# Fitting a nanobody to the helical face of Salmonella Rop

The surface covered by this nanobody was mostly helical, with nonpolar side chains lying between a basic patch and an acidic stretch. It belonged to a Rop family plasmid primer RNA-binding protein from Salmonella.

Target sequence: MSEKRMAAGLRRSLSALKRKITGLAAEWGDTDYSVMAALSRICDSIDEADEQLRYVLEEKDLIRENDDI

Starting nanobody: QVQLVESGGGSVQAGGSLRLSCAASGNTGILNTMGWFRQGPGKEREGVASIRLRLGRIYYTDSVKGRFTISQDNAKNTIYLQMNSLKPEDTAMYFCAGAFALLGGGLPAGEYKYWGRGTQVTVSS

Folding the sequences together gives this model.
Amino acid sequence: MSEKRMAAGLRRSLSALKRKITGLAAEWGDTDYSVMAALSRICDSIDEADEQLRYVLEEKDLIRENDDI
Amino acid sequence: QVQLVESGGGSVQAGGSLRLSCAASGNTGILNTMGWFRQGPGKEREGVASIRLRLGRIYYTDSVKGRFTISQDNAKNTIYLQMNSLKPEDTAMYFCAGAFALLGGGLPAGEYKYWGRGTQVTVSS
């Protein structure tokens, strides 16, 4: 239970970070596309972390497949 | 700015195949995800398939699983949709779309900011 609850919290936090970065990107707009590309890569890294977390939870039989943030 | 250009649409008999292409140009490094959407006569636009460009995760709507395949060529900033075993109900205008990031799933149209003009697919019985 504690591990499952901690993982759910982490996934919610990763999702919130992605939402915040997307909002910052929208405010930045077309000001500089190299910055936008860098922000997009941060979102990729967040997705990768969530994928790794999902993999760990599946190995421990704590979640079902195909859950994404 | 990002531009998306679809190609490969056309008319085909039921049971046939078509391959759609969508080339992205401009500042494509801002894209996290690209996908295919379709809109049939009198229907709302629906997500068909999408792919996370760097991570490779793929999403399909249920009605096309096993028949359609999304793929990408990163060197060309292009995604494809191989459509096999086409049915008349697949008749629609097909749109390429791109997103900075996915906050929900890969199929809701609201996740996507960049859109092509579409290519028509017509499947006759």
């Amino acid at each position: 239970m504690s591990e499952k609850r901690m993982a759910a919290g982490l996934r919610r936090s990763l999702s919130a970070l992605k939402r915040k970065i997307t909002g910052l990107a929208a405010e930045w707009g077309d000001t500089d596309y190299s910055v936008m590309a860098a922000l997009s890569r941060i979102c990729d890294s967040i997705d990768e972390a969530d994928e790794q977390l999902r993999y760990v939870l599946e190995e421990k039989d704590l979640i079902r497949e195909n859950d994404d943030i | 700015q990002v531009q998306l250009v679809e190609s490969g649409g056309g008319s085909v008999q039921a049971g046939g195949s078509l391959r759609l292409s969508c080339a992205a140009s401009g500042n494509t490094g801002i894209l996290n995800t690209m996908g295919w959407f379709r809109q049939g006569p009198g229907k709302e636009r629906e997500g068909v398939a999408s792919i996370r460009l760097r991570l490779g995760r793929i999403y399909y709507t249920d009605s096309v699983k096993g028949r359609f395949t999304i793929s990408q060529d990163n060197a060309k900033n292009t995604i494809y949709l191989q459509m096999n075993s086409l049915k008349p109900e697949d008749t629609a205008m097909y749109f390429c779309a791109g997103a900075f990031a996915l906050l929900g799933g890969g199929l809701p149209a609201g996740e996507y900011k960049y859109w092509g003009r579409g290519t028509q697919v017509t499947v006759s019985s």

Residues are numbered sequentially along each chain, not by an antibody scheme. Every structure and binding effect here came from prediction, so these are presumably sensible guesses, but none was measured. Each candidate added mutations to the incumbent, the best nanobody so far, and was compared with it.

## Candidate 1: Arg54Tyr and Leu103Trp

In the nanobody's CDR2, Arg54 formed a salt bridge with target Asp44 and a hydrogen bond with Ser40. In CDR3, Leu103 lay against target Lys18, Arg19 and Thr22.

Replacing both with aromatics was predicted to destabilize the complex severely, and no reliable pose emerged. Losing the charge pair was a plausible cause, though tryptophan's bulk may also have mattered.

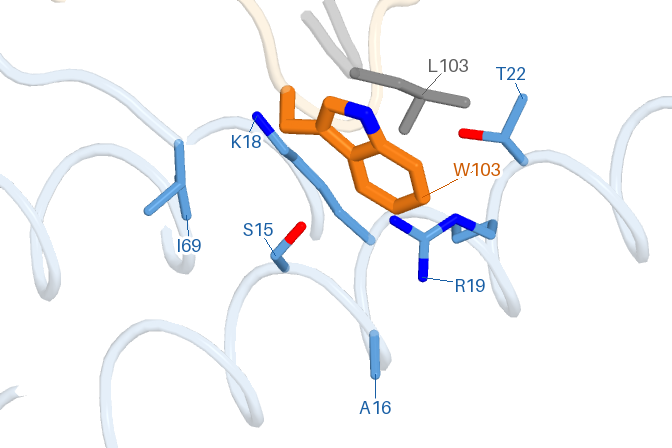
Leu103Trp overlaid on the earlier pose near target Lys18, Arg19 and Thr22, with the old side chain gray, the new one orange and target residues blue. The close-ups each come from a single predicted structure, whose polar contacts are dashed; only those that persist from model to model count as bonds in the text.

## Candidate 2: Arg54Ser and Leu55Gly

These mutations shortened Arg54 and its CDR2 neighbor Leu55, which rested on target Asp47 and Glu48.

Predicted affinity fell sharply, and the nanobody could not be placed with confidence. Serine could not reproduce the salt bridge to target Asp44, and glycine offered no side chain for packing, so either loss might have been responsible.

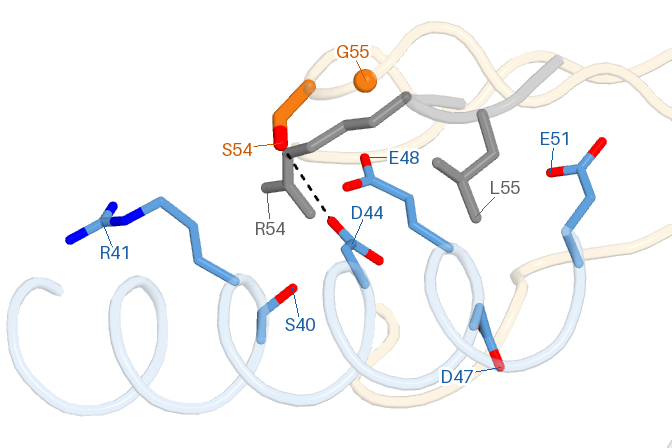
Arg54Ser and Leu55Gly beside target Ser40, Asp44, Asp47 and Glu48.

## Candidate 3: Leu103Met

Here a flexible methionine replaced the CDR3 leucine that touched target Lys18, Arg19 and Thr22.

Predicted affinity was essentially unchanged, and the incumbent stayed. Met103 kept Lys18 and Arg19 but let go of Thr22, while nanobody Gly104 gained a backbone hydrogen bond with target Ile69. Either side chain could apparently cover the nonpolar stems of the basic residues.

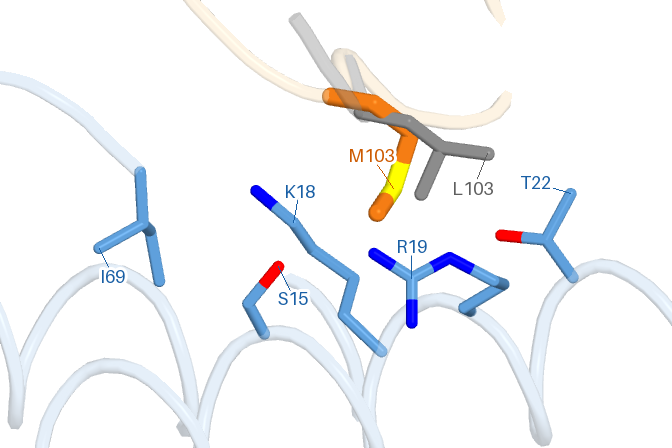
Leu103Met near target Lys18, Arg19, Thr22 and Ile69.

## Candidate 4: Arg54Glu and Phe100Ile

This pair reversed the charge facing target Asp44 and replaced CDR3's Phe100, whose ring nestled among target Thr22, Ala25, Met36, Leu39 and Ser40.

The result was expected to be a far weaker binder, with no trustworthy pose. Glutamate would probably repel the aspartate, and isoleucine might underfill the ring's pocket.

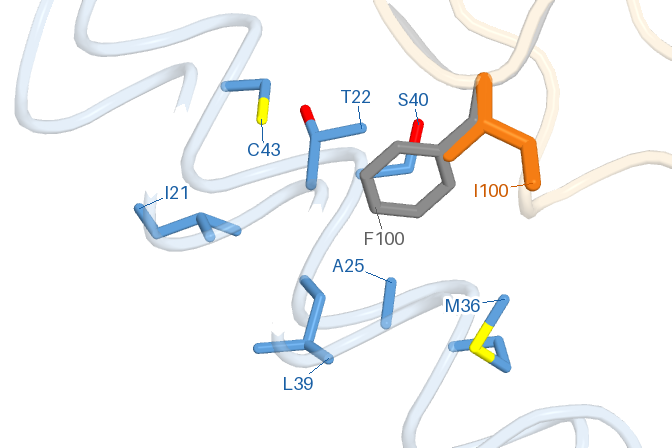
Phe100Ile overlaid on the earlier pose among target Thr22, Ala25, Met36, Leu39 and Ser40.

## Candidate 5: Arg57Glu

Arg57 in CDR2 made a salt bridge with target Asp68, but also sat near a like charge, the target's own Arg54.

Reversing its charge was predicted to destabilize the complex and left the pose uncertain. Any relief from repulsion was probably outweighed by breaking the bridge and bringing an acid toward the target's acidic tail.

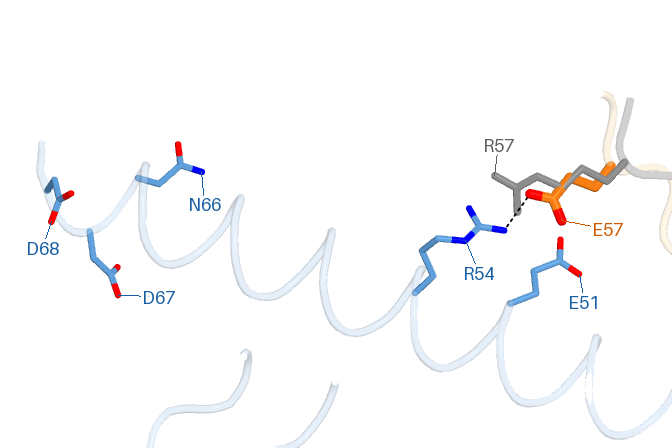
Arg57Glu near target Glu51, Arg54, Asp67 and Asp68.

## Candidate 6: Asn32Lys and Tyr59Lys

Lysines replaced two of the nanobody's hydrogen bond partners: Asn32 in CDR1, which reached target Asp44 and Asp47, and Tyr59 in CDR2, which reached Asp68.

Predicted affinity dropped steeply, and no convincing arrangement was found. Despite their complementary charge, the long lysines may have been unable to match the geometry of the original bonds.

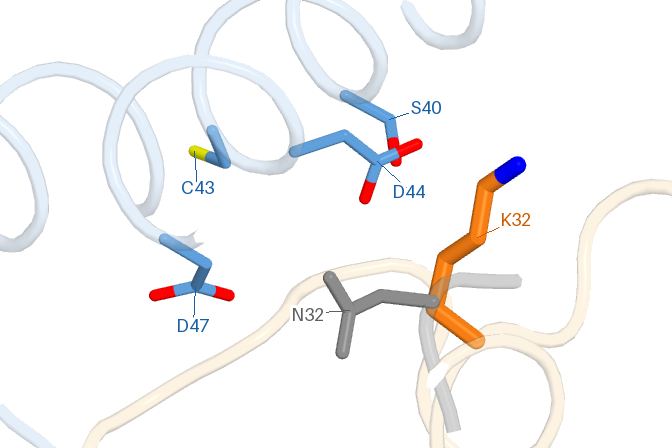
Asn32Lys beside target Ser40, Cys43, Asp44 and Asp47.

## Candidate 7: Ile30Met and Phe100Tyr

CDR1's Ile30 contacted target Met36 and Ala37, and its backbone bonded to Ser40. Nanobody Phe100, which here gained a hydroxyl, occupied the pocket beside target Met36 and Leu39.

Together the mutations were predicted to destabilize the complex greatly. The hydroxyl may have suited the largely nonpolar pocket poorly, but with two changes and no dependable pose, that remained a guess.

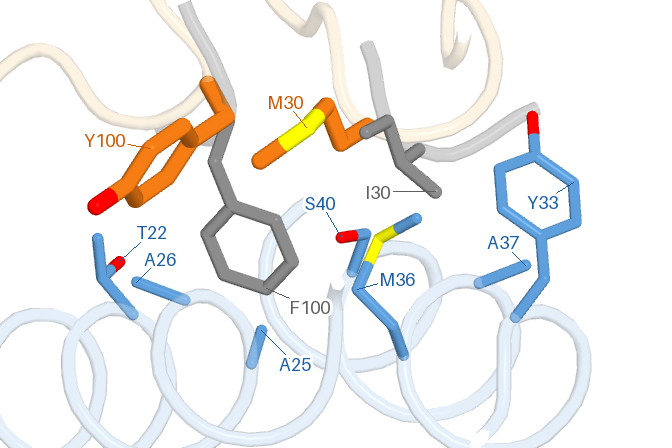
Phe100Tyr and Ile30Met near target Ala25, Tyr33, Met36, Ala37 and Ser40.

## Candidate 8: Asn27Phe

Asn27 in CDR1 leaned against target Tyr33, and this mutation gave it an aromatic ring of its own.

The candidate was expected to bind about as well as the incumbent and was not kept. Phe27 touched the same tyrosine and found no other partner, suggesting that this contact was undemanding.

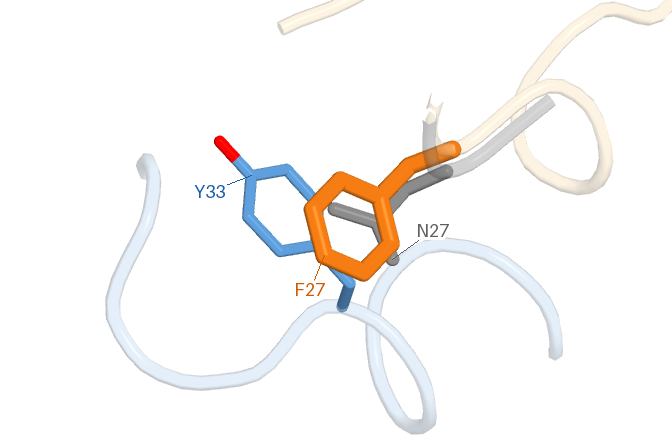
Asn27Phe next to target Tyr33.

## Candidate 9: Asn32Thr

A compact, branched threonine replaced the CDR1 asparagine that hydrogen-bonded to target Asp44 and Asp47.

Predicted affinity increased, making this the new incumbent. Thr32 gave up those bonds and instead fitted against target Ser40 and Asp44. The backbone bond to Ser40 also shifted from nanobody Ile30 to Gly29. A snugger seat for the loop may have been worth more than the polar contacts.

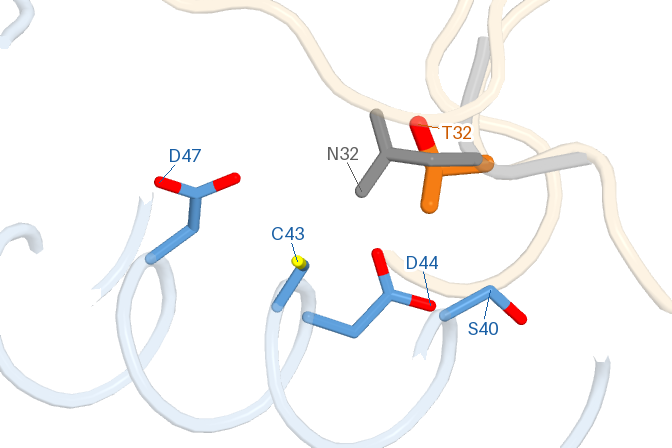
Asn32Thr among target Ser40, Cys43, Asp44 and Asp47.

## Candidate 10: Leu102Thr and Gly105Arg

Both mutations lay in CDR3, where Leu102 bonded to target Lys18 through its backbone and Gly105 had no lasting contact.

This pair was predicted to stabilize the complex, and both mutations joined the incumbent. Thr102 preserved the backbone bond, while Arg105 formed a salt bridge with target Asp67. Nanobody Arg52 gained a bridge to target Asp68, and Tyr59 bonded to that aspartate's backbone. A better grip on the acidic tail was the likely explanation, though neither mutation was tested alone.

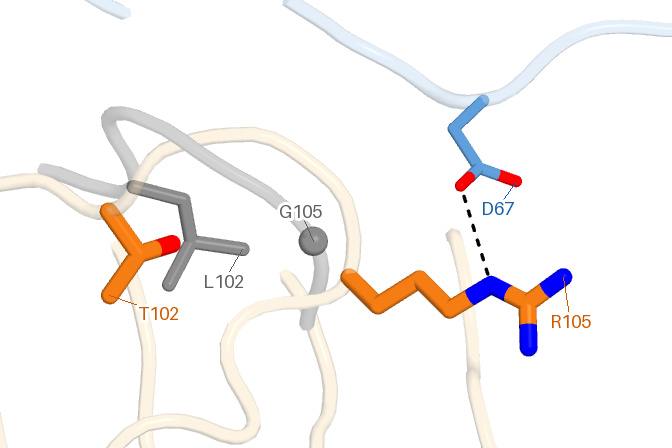
Leu102Thr and Gly105Arg, shown with target Asp67.

## Candidate 11: Arg54Asn and Phe100Leu

Nanobody Arg54 still engaged target Ser40 and Asp44, with the like-charged Arg41 nearby. Phe100's pocket contacts now included target Cys43.

With asparagine and leucine in their places, the nanobody was expected to be a much weaker binder, and its position was unresolved. Keeping one site polar and the other hydrophobic seemed insufficient without the charge, the ring or both.

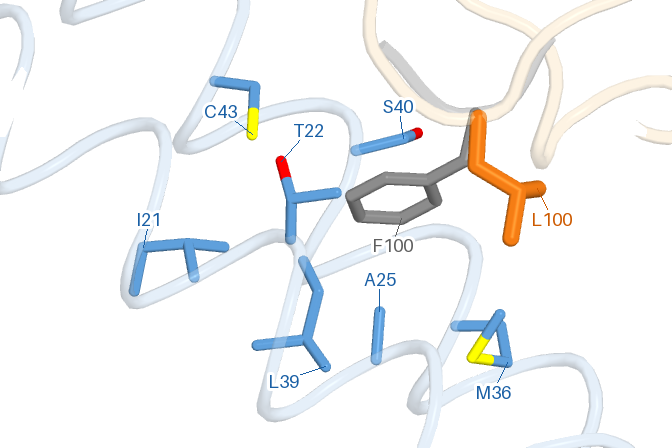
Phe100Leu overlaid on the earlier pose among target Ile21, Thr22, Met36, Leu39 and Cys43.

## Candidate 12: Phe100Tyr and Gly104Leu

This candidate changed the pocket-filling Phe100 along with Gly104, another CDR3 residue, which in the incumbent shared a backbone hydrogen bond with target Ile69.

A large decrease in predicted affinity followed. Tyr100 bonded to the backbones of target Met36 and Ser40 but lost touch with Thr22 and Cys43, and Leu104 made no stable contact. Nanobody Arg52 released target Asp68 and Leu55 left Asp47, although Arg57 gained a bridge to Glu51. The hydroxyl may have displaced the ring, or the loop may have needed glycine's flexibility.

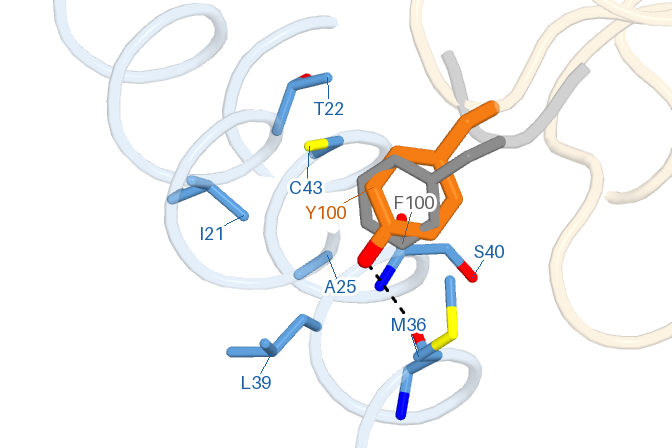
Phe100Tyr among target Thr22, Ala25, Met36, Leu39, Ser40 and Cys43.

## Candidate 13: Gly29Gln

This mutation added a side chain to CDR1's Gly29, whose backbone bonded to target Ser40.

Predicted affinity held roughly level, so the incumbent remained. Gln29 kept the bond, while nanobody Thr32 slipped off target Asp44. The new side chain found no partner and apparently contributed little.

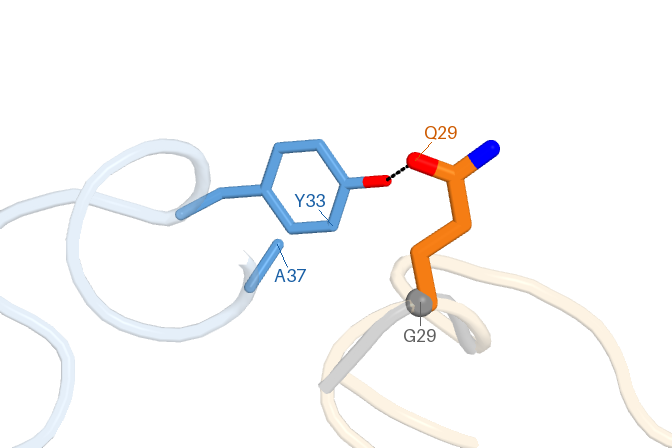
Gly29Gln near target Tyr33 and Ala37.

## Candidate 14: Thr102Leu and Arg105Pro

In CDR3, leucine returned to the position whose backbone bonded to target Lys18, and proline replaced the arginine paired with target Asp67.

These changes were predicted to destabilize the complex. Leu102 retained its bond, but Pro105 had no persistent partner. Nanobody Arg52 and Tyr59 lost some contact with target Asp68, while Arg57 gained a bond to Asn66. The missing salt bridge was a likely cause, though proline's rigidity or the leucine could have contributed.

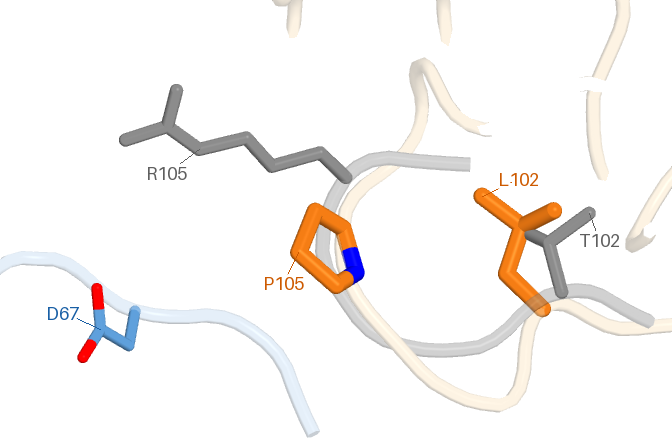
Thr102Leu and Arg105Pro, shown with target Asp67.

## Candidate 15: Thr32Trp and Leu103Phe

Aromatics replaced CDR1's Thr32, seated on target Ser40 and Asp44, and CDR3's Leu103, which now touched target Lys18 and Arg19.

The candidate was expected to be a weaker binder. Trp32 lay against target Asp44 and bonded to Asp47, Phe103 extended its reach to Ile69, and nanobody Arg52 bonded to Ile69's backbone. However, nanobody Gly29 and Arg54 both lost their bonds to target Ser40, suggesting that the bulky tryptophan had pushed them away.

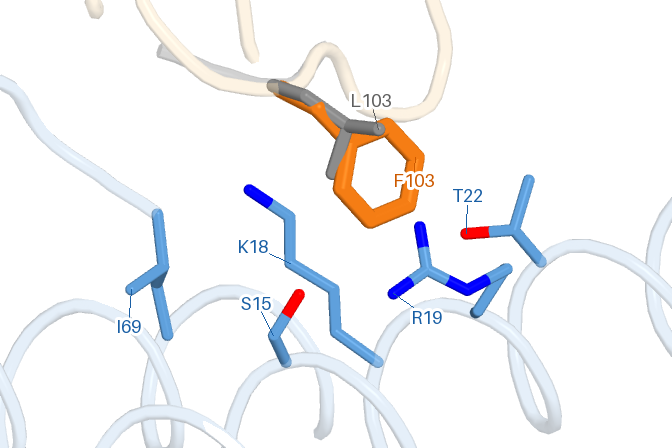
Leu103Phe near target Lys18, Arg19, Thr22 and Ile69.

## Candidate 16: Leu31Asn and Leu103Phe

The same replacement of Leu103, beside target Lys18 and Arg19, was paired with a change to CDR1's Leu31, which had no regular contact with the target.

Predicted affinity rose, and this candidate became the incumbent. Phe103 covered both basic residues and target Ile69, which plausibly helped and made Trp32 the likelier culprit in candidate 15. Asn31 made no steady contact either, so any contribution from it went unexplained.

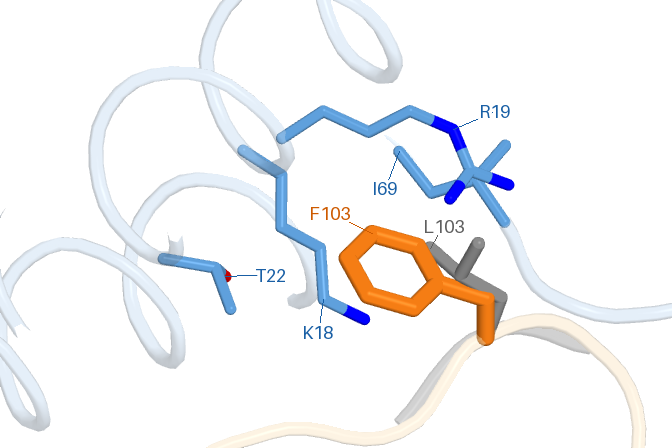
Leu103Phe beside target Lys18, Arg19, Thr22 and Ile69.

## What this target wants from a binder

Candidate 16 was the best overall, carrying Leu31Asn, Asn32Thr, Leu102Thr, Leu103Phe and Gly105Arg. Its interface was modelled with confidence, and it was expected to be a far stronger binder than the starting nanobody.

Final nanobody: QVQLVESGGGSVQAGGSLRLSCAASGNTGINTTMGWFRQGPGKEREGVASIRLRLGRIYYTDSVKGRFTISQDNAKNTIYLQMNSLKPEDTAMYFCAGAFATFGRGLPAGEYKYWGRGTQVTVSS

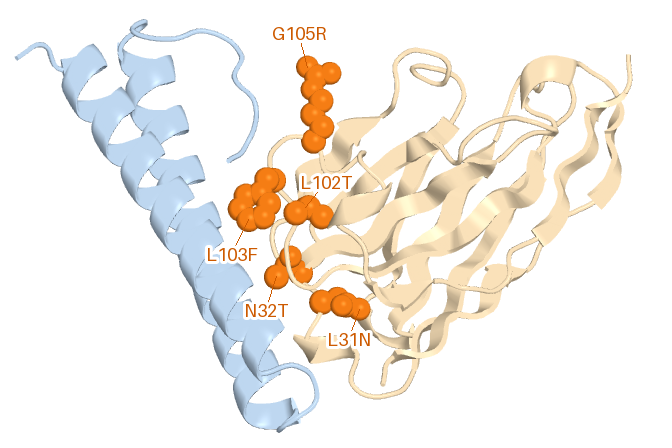
The final complex, with the target pale blue, the nanobody pale orange and side chains that differ from the start as orange spheres.

The predictions favored keeping nanobody Phe100 in the pocket lined by target Ile21, Thr22, Ala25, Met36, Leu39, Ser40 and Cys43, and nanobody Arg54 against target Asp44. Every candidate that altered either had much lower predicted affinity, although each carried a second mutation.

They also favored well-placed positive charge along the target's acidic surface: nanobody Arg52 at Asp47 and Asp68, Arg57 at Asp68, and Arg105 at Asp67. Nanobody Tyr59 and Gly104 added hydrogen bonds to the same tail.

For packing, the preferred designs had a compact threonine at nanobody position 32 and a hydrophobic side chain at 103, with phenylalanine reaching from target Lys18 and Arg19 to Ile69. Nanobody positions 27 and 29 tolerated the larger residues tried, without a predicted benefit.

The predictions argued against an acid at nanobody position 57 and, less directly, against long or bulky residues at 32, a hydroxyl on the ring at 100, and giving up the glycine at 104 or the arginine at 105.